The target was a DUF4258 domain-containing protein from Planctomycetia, possibly a single domain of a longer chain. Its site combined strands rich in nonpolar and acidic side chains with a neighbouring helix and loops. The binder was a nanobody, numbered here sequentially along the chain.

Target sequence: MMPYFTFLWTPENEQHIAEHGITKEEFEEVVMNPGERATSRSTGLPAVFGETSTGKFIFCVYEPLDDLMVLPVTAYEVE

Starting nanobody: QVQLVESGGGLVQAGGSLRLSCVVSGSDLSTRNMGWYRQAPGKQRELVAAIFTDGSTFYVDSVKGRFTISKDNAKKTVYLQMNSLKPEDTADYFCNLLAQYDSGRPVWGQGTQVTVSS

In silico complex, binder last:
Amino acid sequence: MMPYFTFLWTPENEQHIAEHGITKEEFEEVVMNPGERATSRSTGLPAVFGETSTGKFIFCVYEPLDDLMVLPVTAYEVE
Amino acid sequence: QVQLVESGGGLVQAGGSLRLSCVVSGSDLSTRNMGWYRQAPGKQRELVAAIFTDGSTFYVDSVKGRFTISKDNAKKTVYLQMNSLKPEDTADYFCNLLAQYDSGRPVWGQGTQVTVSS
């Protein structure tokens, strides 16, 4: 069984990610089924690359709050 | 510029209690999500508890039922009440904003050392 994450969406982080053209669902999809792991240079936080089911390749940055809970920070599409 | 000053740490026997304080200057505490973090020697800093702008709270499993985060917006202070302390709670404790997209998180304060002896 795949692990389930809880995402702590706030109005601020939801709006920020949406301004980059990325939905909550796309962010969650990639974080739960990531490709390559990385570290965000601007924040020092963990990050992941992944392809969404909608055909985007995105980079997602988050702060881990618990083993199964994350705080979304930012995301953007990568070419 | 936001500044963070932690206090209230010390040496305590297992089963004891401590209350940590974090004075936040240069920001409106009512508009920021806040967290207490801890760092044991040789380990990464990890979140322990958070309090969100709507007043809701979050605790990591290892401290649930023992630690309580709270805040006083008028005093610009965030608190961590630590009860039933265990030796594994020994660490430097730090407060800060939870991470946000603007990457404007303040520089970490000096922290306050908590040492729990058996």

All structures and binding effects were computed, not measured. Each candidate was built from and compared with the parent, the best design up to that point.

At the outset, the binder's framework Y37 hydrogen-bonded to target E63, and its L47 lay against target L65. In CDR2, F52 met target L8, while F58 covered target L65, D66 and M69. In CDR3, L98 touched target L71, Y101 rested on target H16, and A99 and R105 engaged target E63.

## Candidate 1

In silico, affinity declined with A to N at position 99. The parent's alanine had sat against target E63 and hydrogen-bonded to it through the backbone. The variant could not be placed reliably, so a lack of room for the larger, polar asparagine was only an inference.

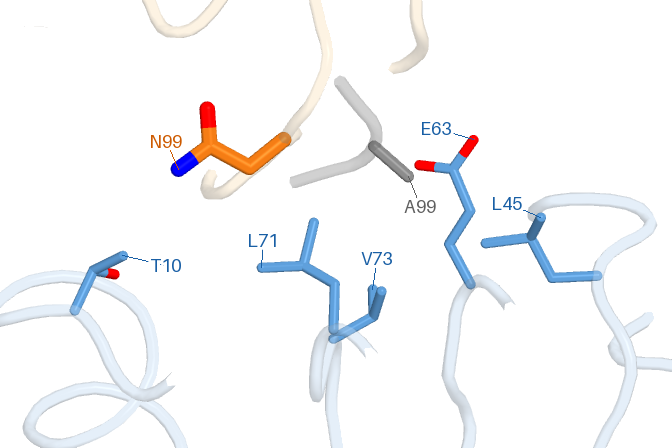
A to N at position 99 on the parent's pose near target L45, E63 and L71, with the old side chain gray, the new one orange and target residues blue. Here and below, any dashes link polar atoms that lie close in one sampled model; the text goes by what most predictions agree on, which may be fewer bonds.

## Candidate 2

F to V at position 52, A to F at 99, Y to S at 101 and R to H at 105 yielded a binder predicted to grip less firmly. No dependable pose emerged. The changes removed the rings facing target L8 and H16, added bulk beside target E63 and gave up arginine's salt bridge to it. Any of these could have contributed.

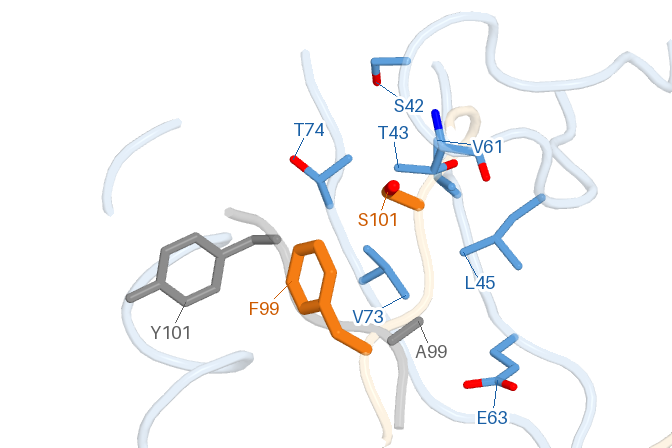
A to F at position 99 and Y to S at 101, on the parent's pose near target T43, E63 and V73.

## Candidate 3

N to Y at position 33, L to I at 98, Y to L at 101 and S to I at 103 made for a worse predicted binder. Positions 33 and 103 had contributed little contact, whereas 98 and 101 had met target L71 and H16. Reshaping those contacts may have been costly, but the new pose was too uncertain to tell.

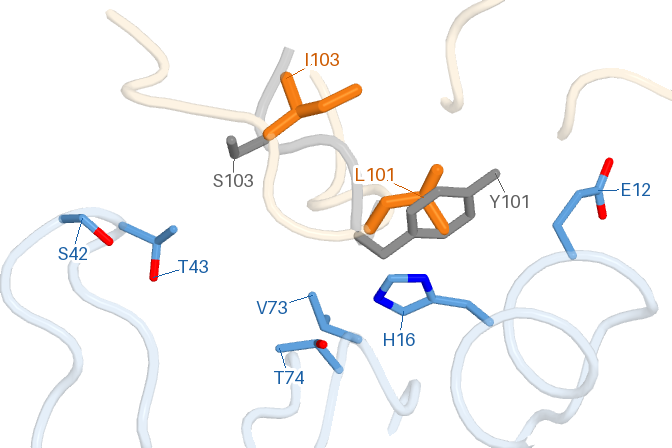
Y to L at position 101 and S to I at 103, near target H16, T43 and V73.

## Candidate 4

With T to S at position 53, L to M at 98, Y to W at 101 and R to Q at 105, the modelled interaction benefited. S53 gained a hydrogen bond to target E12, and the flexible M98 reached target L65 as well as L71. The broader ring of W101 extended from target H16 onto E12 and N13. Q105 only grazed target T43 and G44, so the salt bridge to E63 was dispensable in this combination.

The pose also shifted. Binder Y37 left target E63 to lie against L65 and bond to its backbone, while binder L47 and F58 lost touch with that leucine. No single substitution could be credited, and all were carried into the new parent.

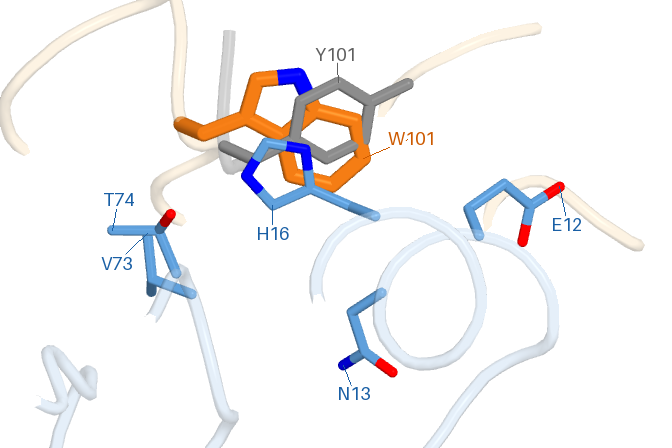
Y to W at position 101, near target E12, N13 and H16.

## Candidate 5

After F to Y at position 52, S to V at 53, G to S at 104 and P to S at 106, the predicted grip was far looser, with no trustworthy pose. Valine could not supply serine's side-chain hydrogen bond to target E12. The other changes put hydroxyls where the binder had met target L8 and T10, brushed S42 and T43, and leaned on L45 and E63.

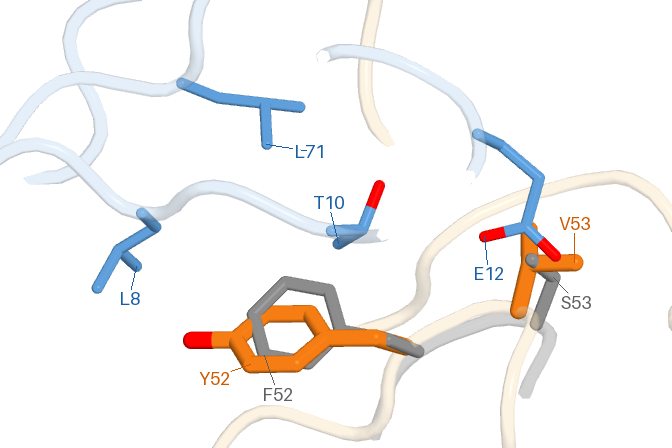
F to Y at position 52 and S to V at 53, on the parent's pose near target L8, T10 and E12.

## Candidate 6

When F to Y at position 52 was introduced alone, predicted binding declined. Phenylalanine had rested on target L8 and T10, and tyrosine differs only by a hydroxyl. That group may have lacked a good partner near the leucine, though the variant's placement remained unresolved.

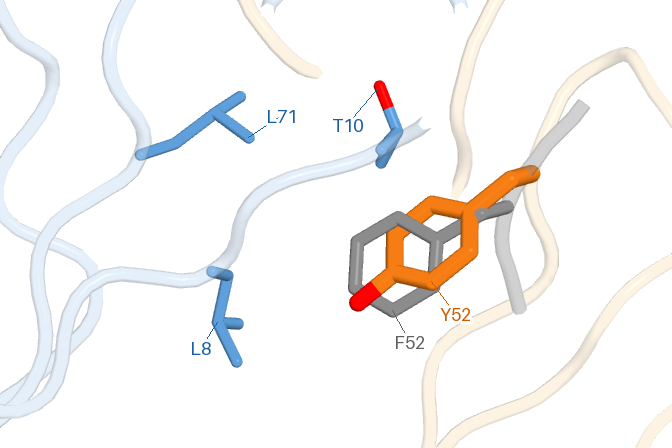
F to Y at position 52, near target L8, T10 and L71.

## Candidate 7

Computed affinity fell sharply with M to R at position 98, W to T at 101 and Q to N at 105. No credible pose was found. Arginine brought a charge to the spot facing target L65 and L71, and threonine was too small to replace tryptophan's cover of the target helix. Both seemed likelier causes than shortening the peripheral glutamine.

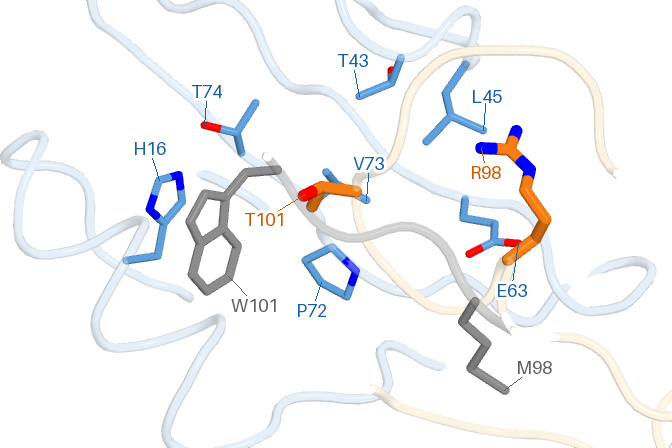
M to R at position 98 and W to T at 101, on the parent's pose near target H16, E63 and V73.

## Candidate 8

D to E at position 54 yielded a binder predicted to grip about as firmly as the parent. The longer side chain reached target P11 but still held a negative charge near target E12, presumably preserving the repulsion. Elsewhere, binder W101 gained contact with target V73 and binder L47 lost it with target D66. The substitution was not kept.

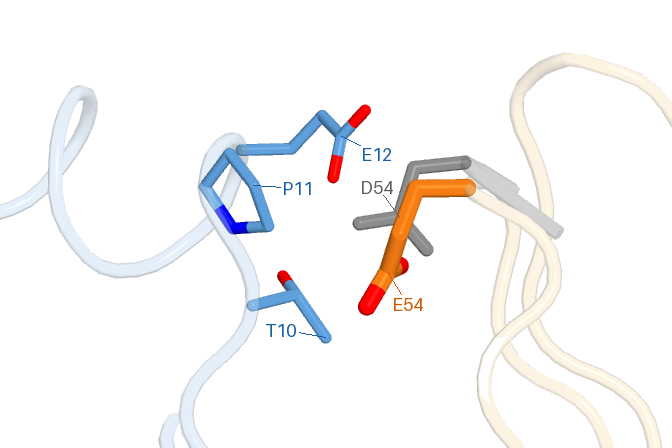
D to E at position 54, near target T10, P11 and E12.

## Candidate 9

P to L at position 106 made for a better predicted binder and became the parent. Proline had touched target L45 and E63, yet leucine made no lasting contact, so local packing did not explain the gain.

Instead, the framework contacts changed. Binder Y37 left target L65 and recovered its hydrogen bond to E63. Binder L47 moved from target D66 to L65, adding a backbone-to-backbone hydrogen bond. Removing proline's constraint on CDR3 may have allowed this reseating.

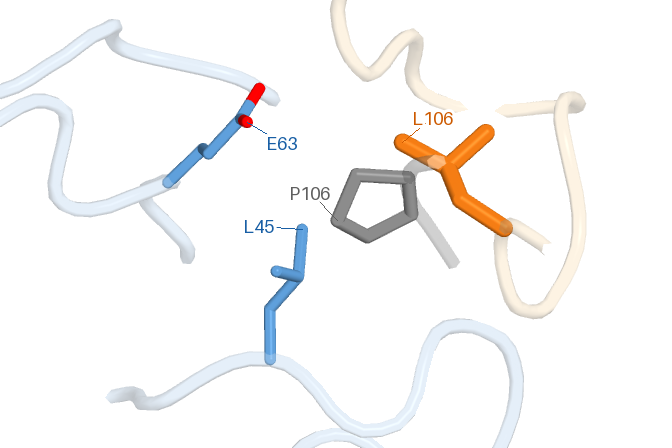
P to L at position 106, near target L45 and E63.

## Candidate 10

With F to W at position 52, S to Q at 53 and G to P at 104, the computed interaction benefited. W52 kept target L8 and exchanged T10 for P11, whose ring suits an aromatic partner. Q53 preserved the hydrogen bond to target E12, and P104 settled against target T43, which glycine had only skimmed.

Binder N33 also bonded to target E12, the A99 backbone bonded to target N13, and Y37 regained target L65, although W101 left target E12. The individual contributions were inseparable, and the set was carried forward.

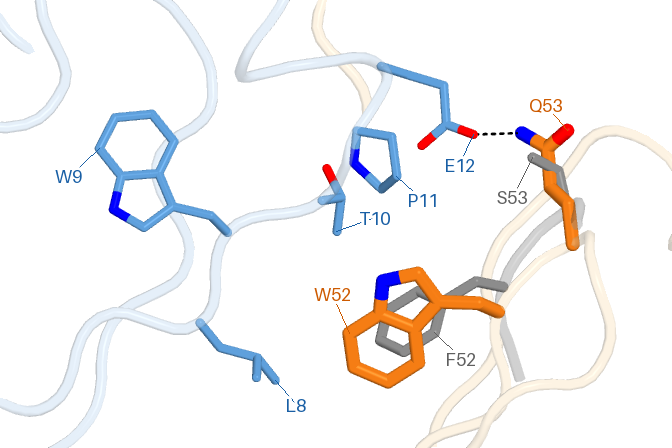
F to W at position 52 and S to Q at 53, near target L8, P11 and E12.

## Candidate 11

F to N at position 58, A to P at 99 and P to A at 104 left the modelled grip much looser and the pose undetermined. Proline lacks the backbone NH that alanine could donate to target E63. The variant also lost the ring covering target L8 and M69 and had less to offer target T43.

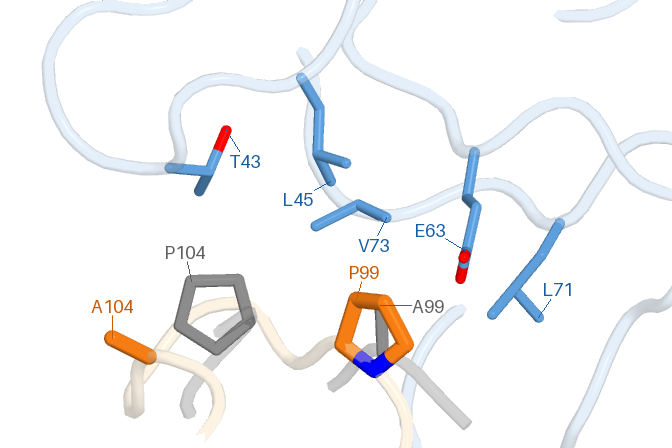
A to P at position 99 and P to A at 104, near target T43, E63 and L71.

## Candidate 12

When A to Y at position 99, P to L at 104 and L to K at 106 were introduced, predicted binding declined steeply. No pose was convincing. Tyrosine may have crowded the backbone's approach to target N13 and E63, and leucine altered the contact with target T43. In this parent, binder L106 touched target E63, but placing a positive charge there did not rescue the combination.

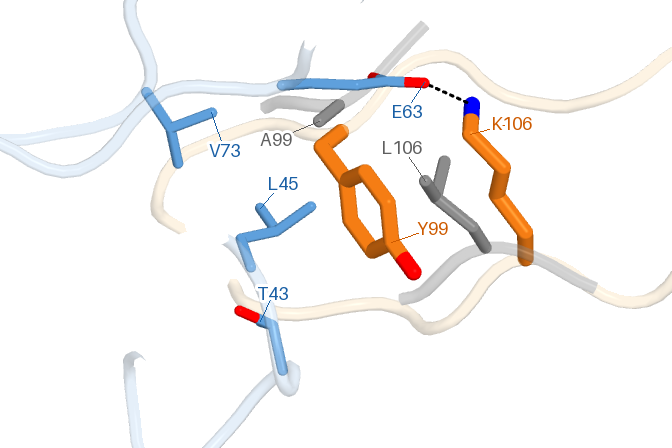
A to Y at position 99 and L to K at 106, near target T43, L45 and E63.

## Candidate 13

In silico, affinity dropped greatly with Q to S at position 53, A to G at 99 and W to Y at 101. Serine, which had reached target E12 in an earlier parent, no longer did. Glycine retained the backbone bond to target E63 but lost the packing there. Tyrosine still met target H16, but neither 99 nor 101 kept its backbone bond to target N13. Binder Q100 also left target E12, suggesting a general loosening along the helix.

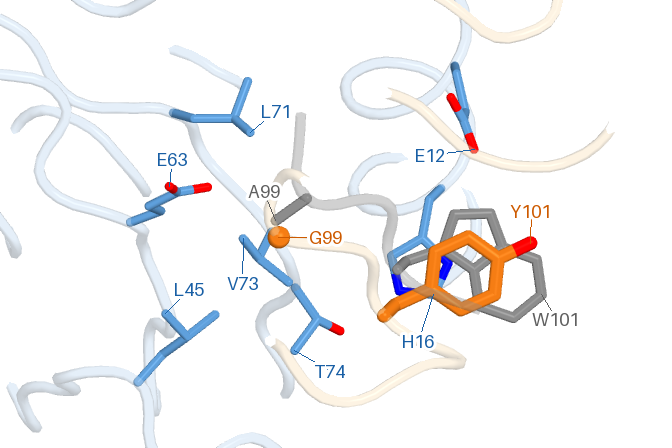
A to G at position 99 and W to Y at 101, near target E12, H16 and E63.

## Candidate 14

W to Y at position 52 yielded a binder predicted to grip far less firmly. Tyrosine touched target T10 instead of L8 and P11. Hydrogen bonds also disappeared from binder Y37 to target E63, Q53 to target E12 and A99 to target N13, despite a new contact between W101 and target V73. This isolated change suggested that tryptophan helped seat the whole interface.

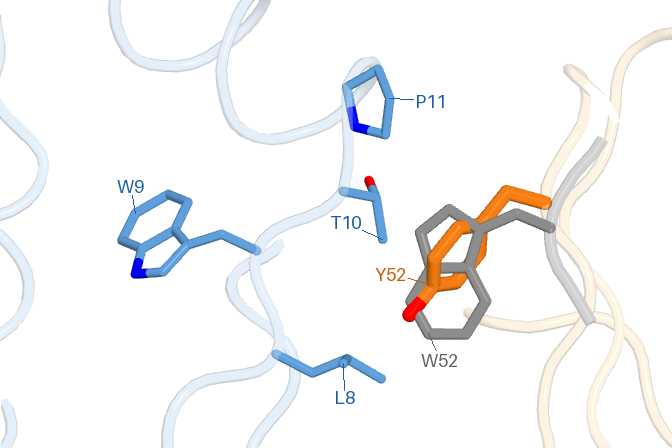
W to Y at position 52, near target L8, T10 and P11.

## Candidate 15

F to N at position 58, M to F at 98, Q to T at 100 and P to V at 104 made for a much worse predicted binder. F98 still met target L65 and L71, and V104 still met target T43. However, N58 lost target L8 and scarcely reached M69, while T100 left target E12 and only grazed V73. Binder W52 picked up target L65 and L71, but N33 lost its bond to target E12 and Y37 lost target E63 and L65. Preserving some nonpolar contacts was apparently not enough.

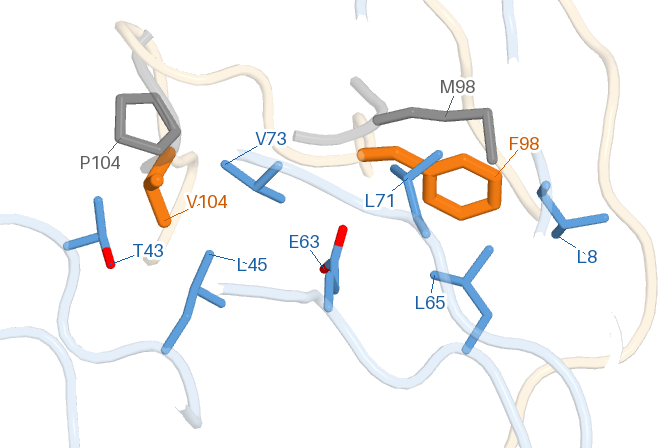
M to F at position 98 and P to V at 104, near target T43, L65 and L71.

## Candidate 16

With F to L at position 58, the predicted interaction suffered. Phenylalanine had spanned target L8 and M69, whereas leucine only brushed L8. Binder Y37 also lost its bond to target E63, and W52 left target P11. Since leucine is nonpolar too, the ring's reach and shape probably mattered.

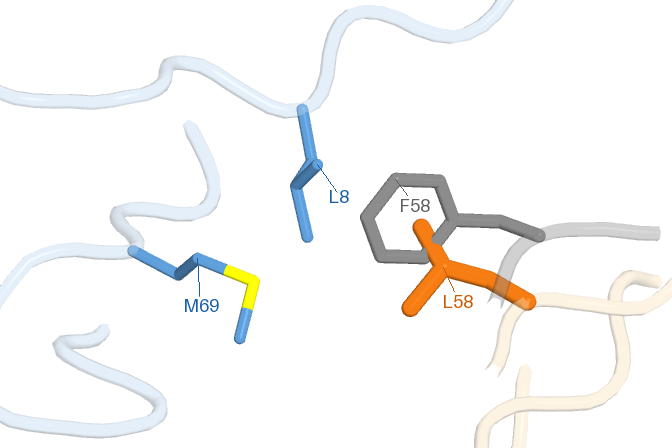
F to L at position 58, near target L8 and M69.

## Candidate 17

After W to I at position 52, Q to Y at 100 and W to Y at 101, the computed grip was far looser. The changes shrank the surfaces facing target L8, P11 and H16 and put a bulky ring where glutamine had met target E12. Without a reliable pose, the loss could not be apportioned.

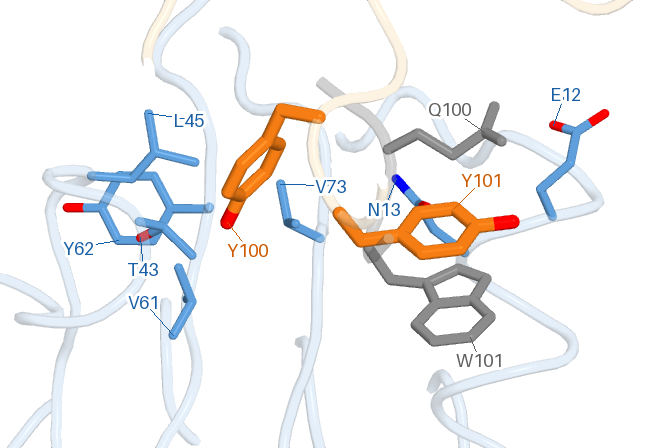
Q to Y at position 100 and W to Y at 101, on the parent's pose near target E12, N13 and V73.

## Candidate 18

When N to M at position 33, W to Q at 52, Q to E at 53 and F to A at 58 were introduced, modelled binding declined heavily, leaving no clear pose. The rings around target L8 were gone, as were the amides bonding to target E12. Glutamate at 53 would also be expected to repel that acidic residue.

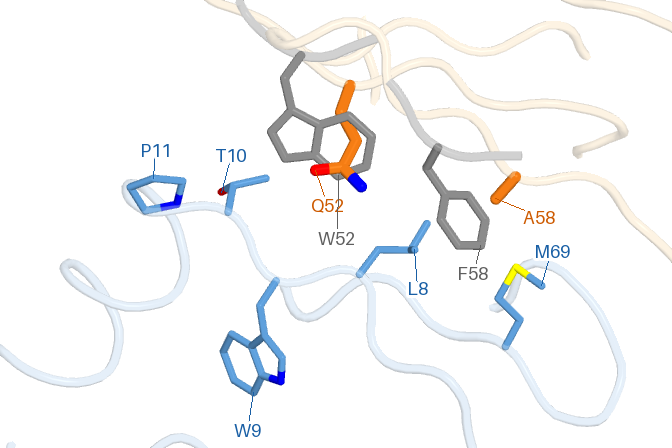
W to Q at position 52 and F to A at 58, near target L8, P11 and M69.

## The resulting design

Candidate 10 was the best overall. It was predicted to bind far better than the start, with moderate confidence in its interface, and carried W52, Q53, M98, W101, P104, Q105 and L106 as its changes.

Final nanobody: QVQLVESGGGLVQAGGSLRLSCVVSGSDLSTRNMGWYRQAPGKQRELVAAIWQDGSTFYVDSVKGRFTISKDNAKKTVYLQMNSLKPEDTADYFCNLMAQWDSPQLVWGQGTQVTVSS

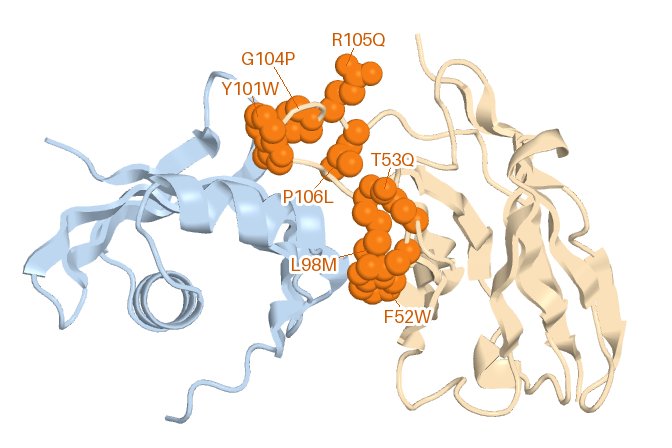
The final complex, with the target pale blue, the binder pale orange and side chains differing from the start as orange spheres.

## What the target wants

The predictions favored large aromatic side chains around target L8: tryptophan at binder position 52, reaching target P11, and phenylalanine at 58, reaching target M69. They also favored alanine at 99, with its backbone close to target N13 and E63, and leucine over proline at 106, perhaps for an indirect effect on the framework. Single substitutions supported each of these preferences. Binder Y37 and L47, never varied, held target E63 and L65.

With support only from combined changes, the predictions favored nonpolar methionine at 98 against target L65 and L71, tryptophan at 101 over target H16, proline at 104 against target T43, and neutral hydrogen-bond donors at 33 and 53 for target E12.

They argued against tyrosine at 52, smaller side chains at 58 and replacing alanine at 99. More tentatively, they disfavored shrinking 101, a charge at 98 and an acid at 53 facing target E12.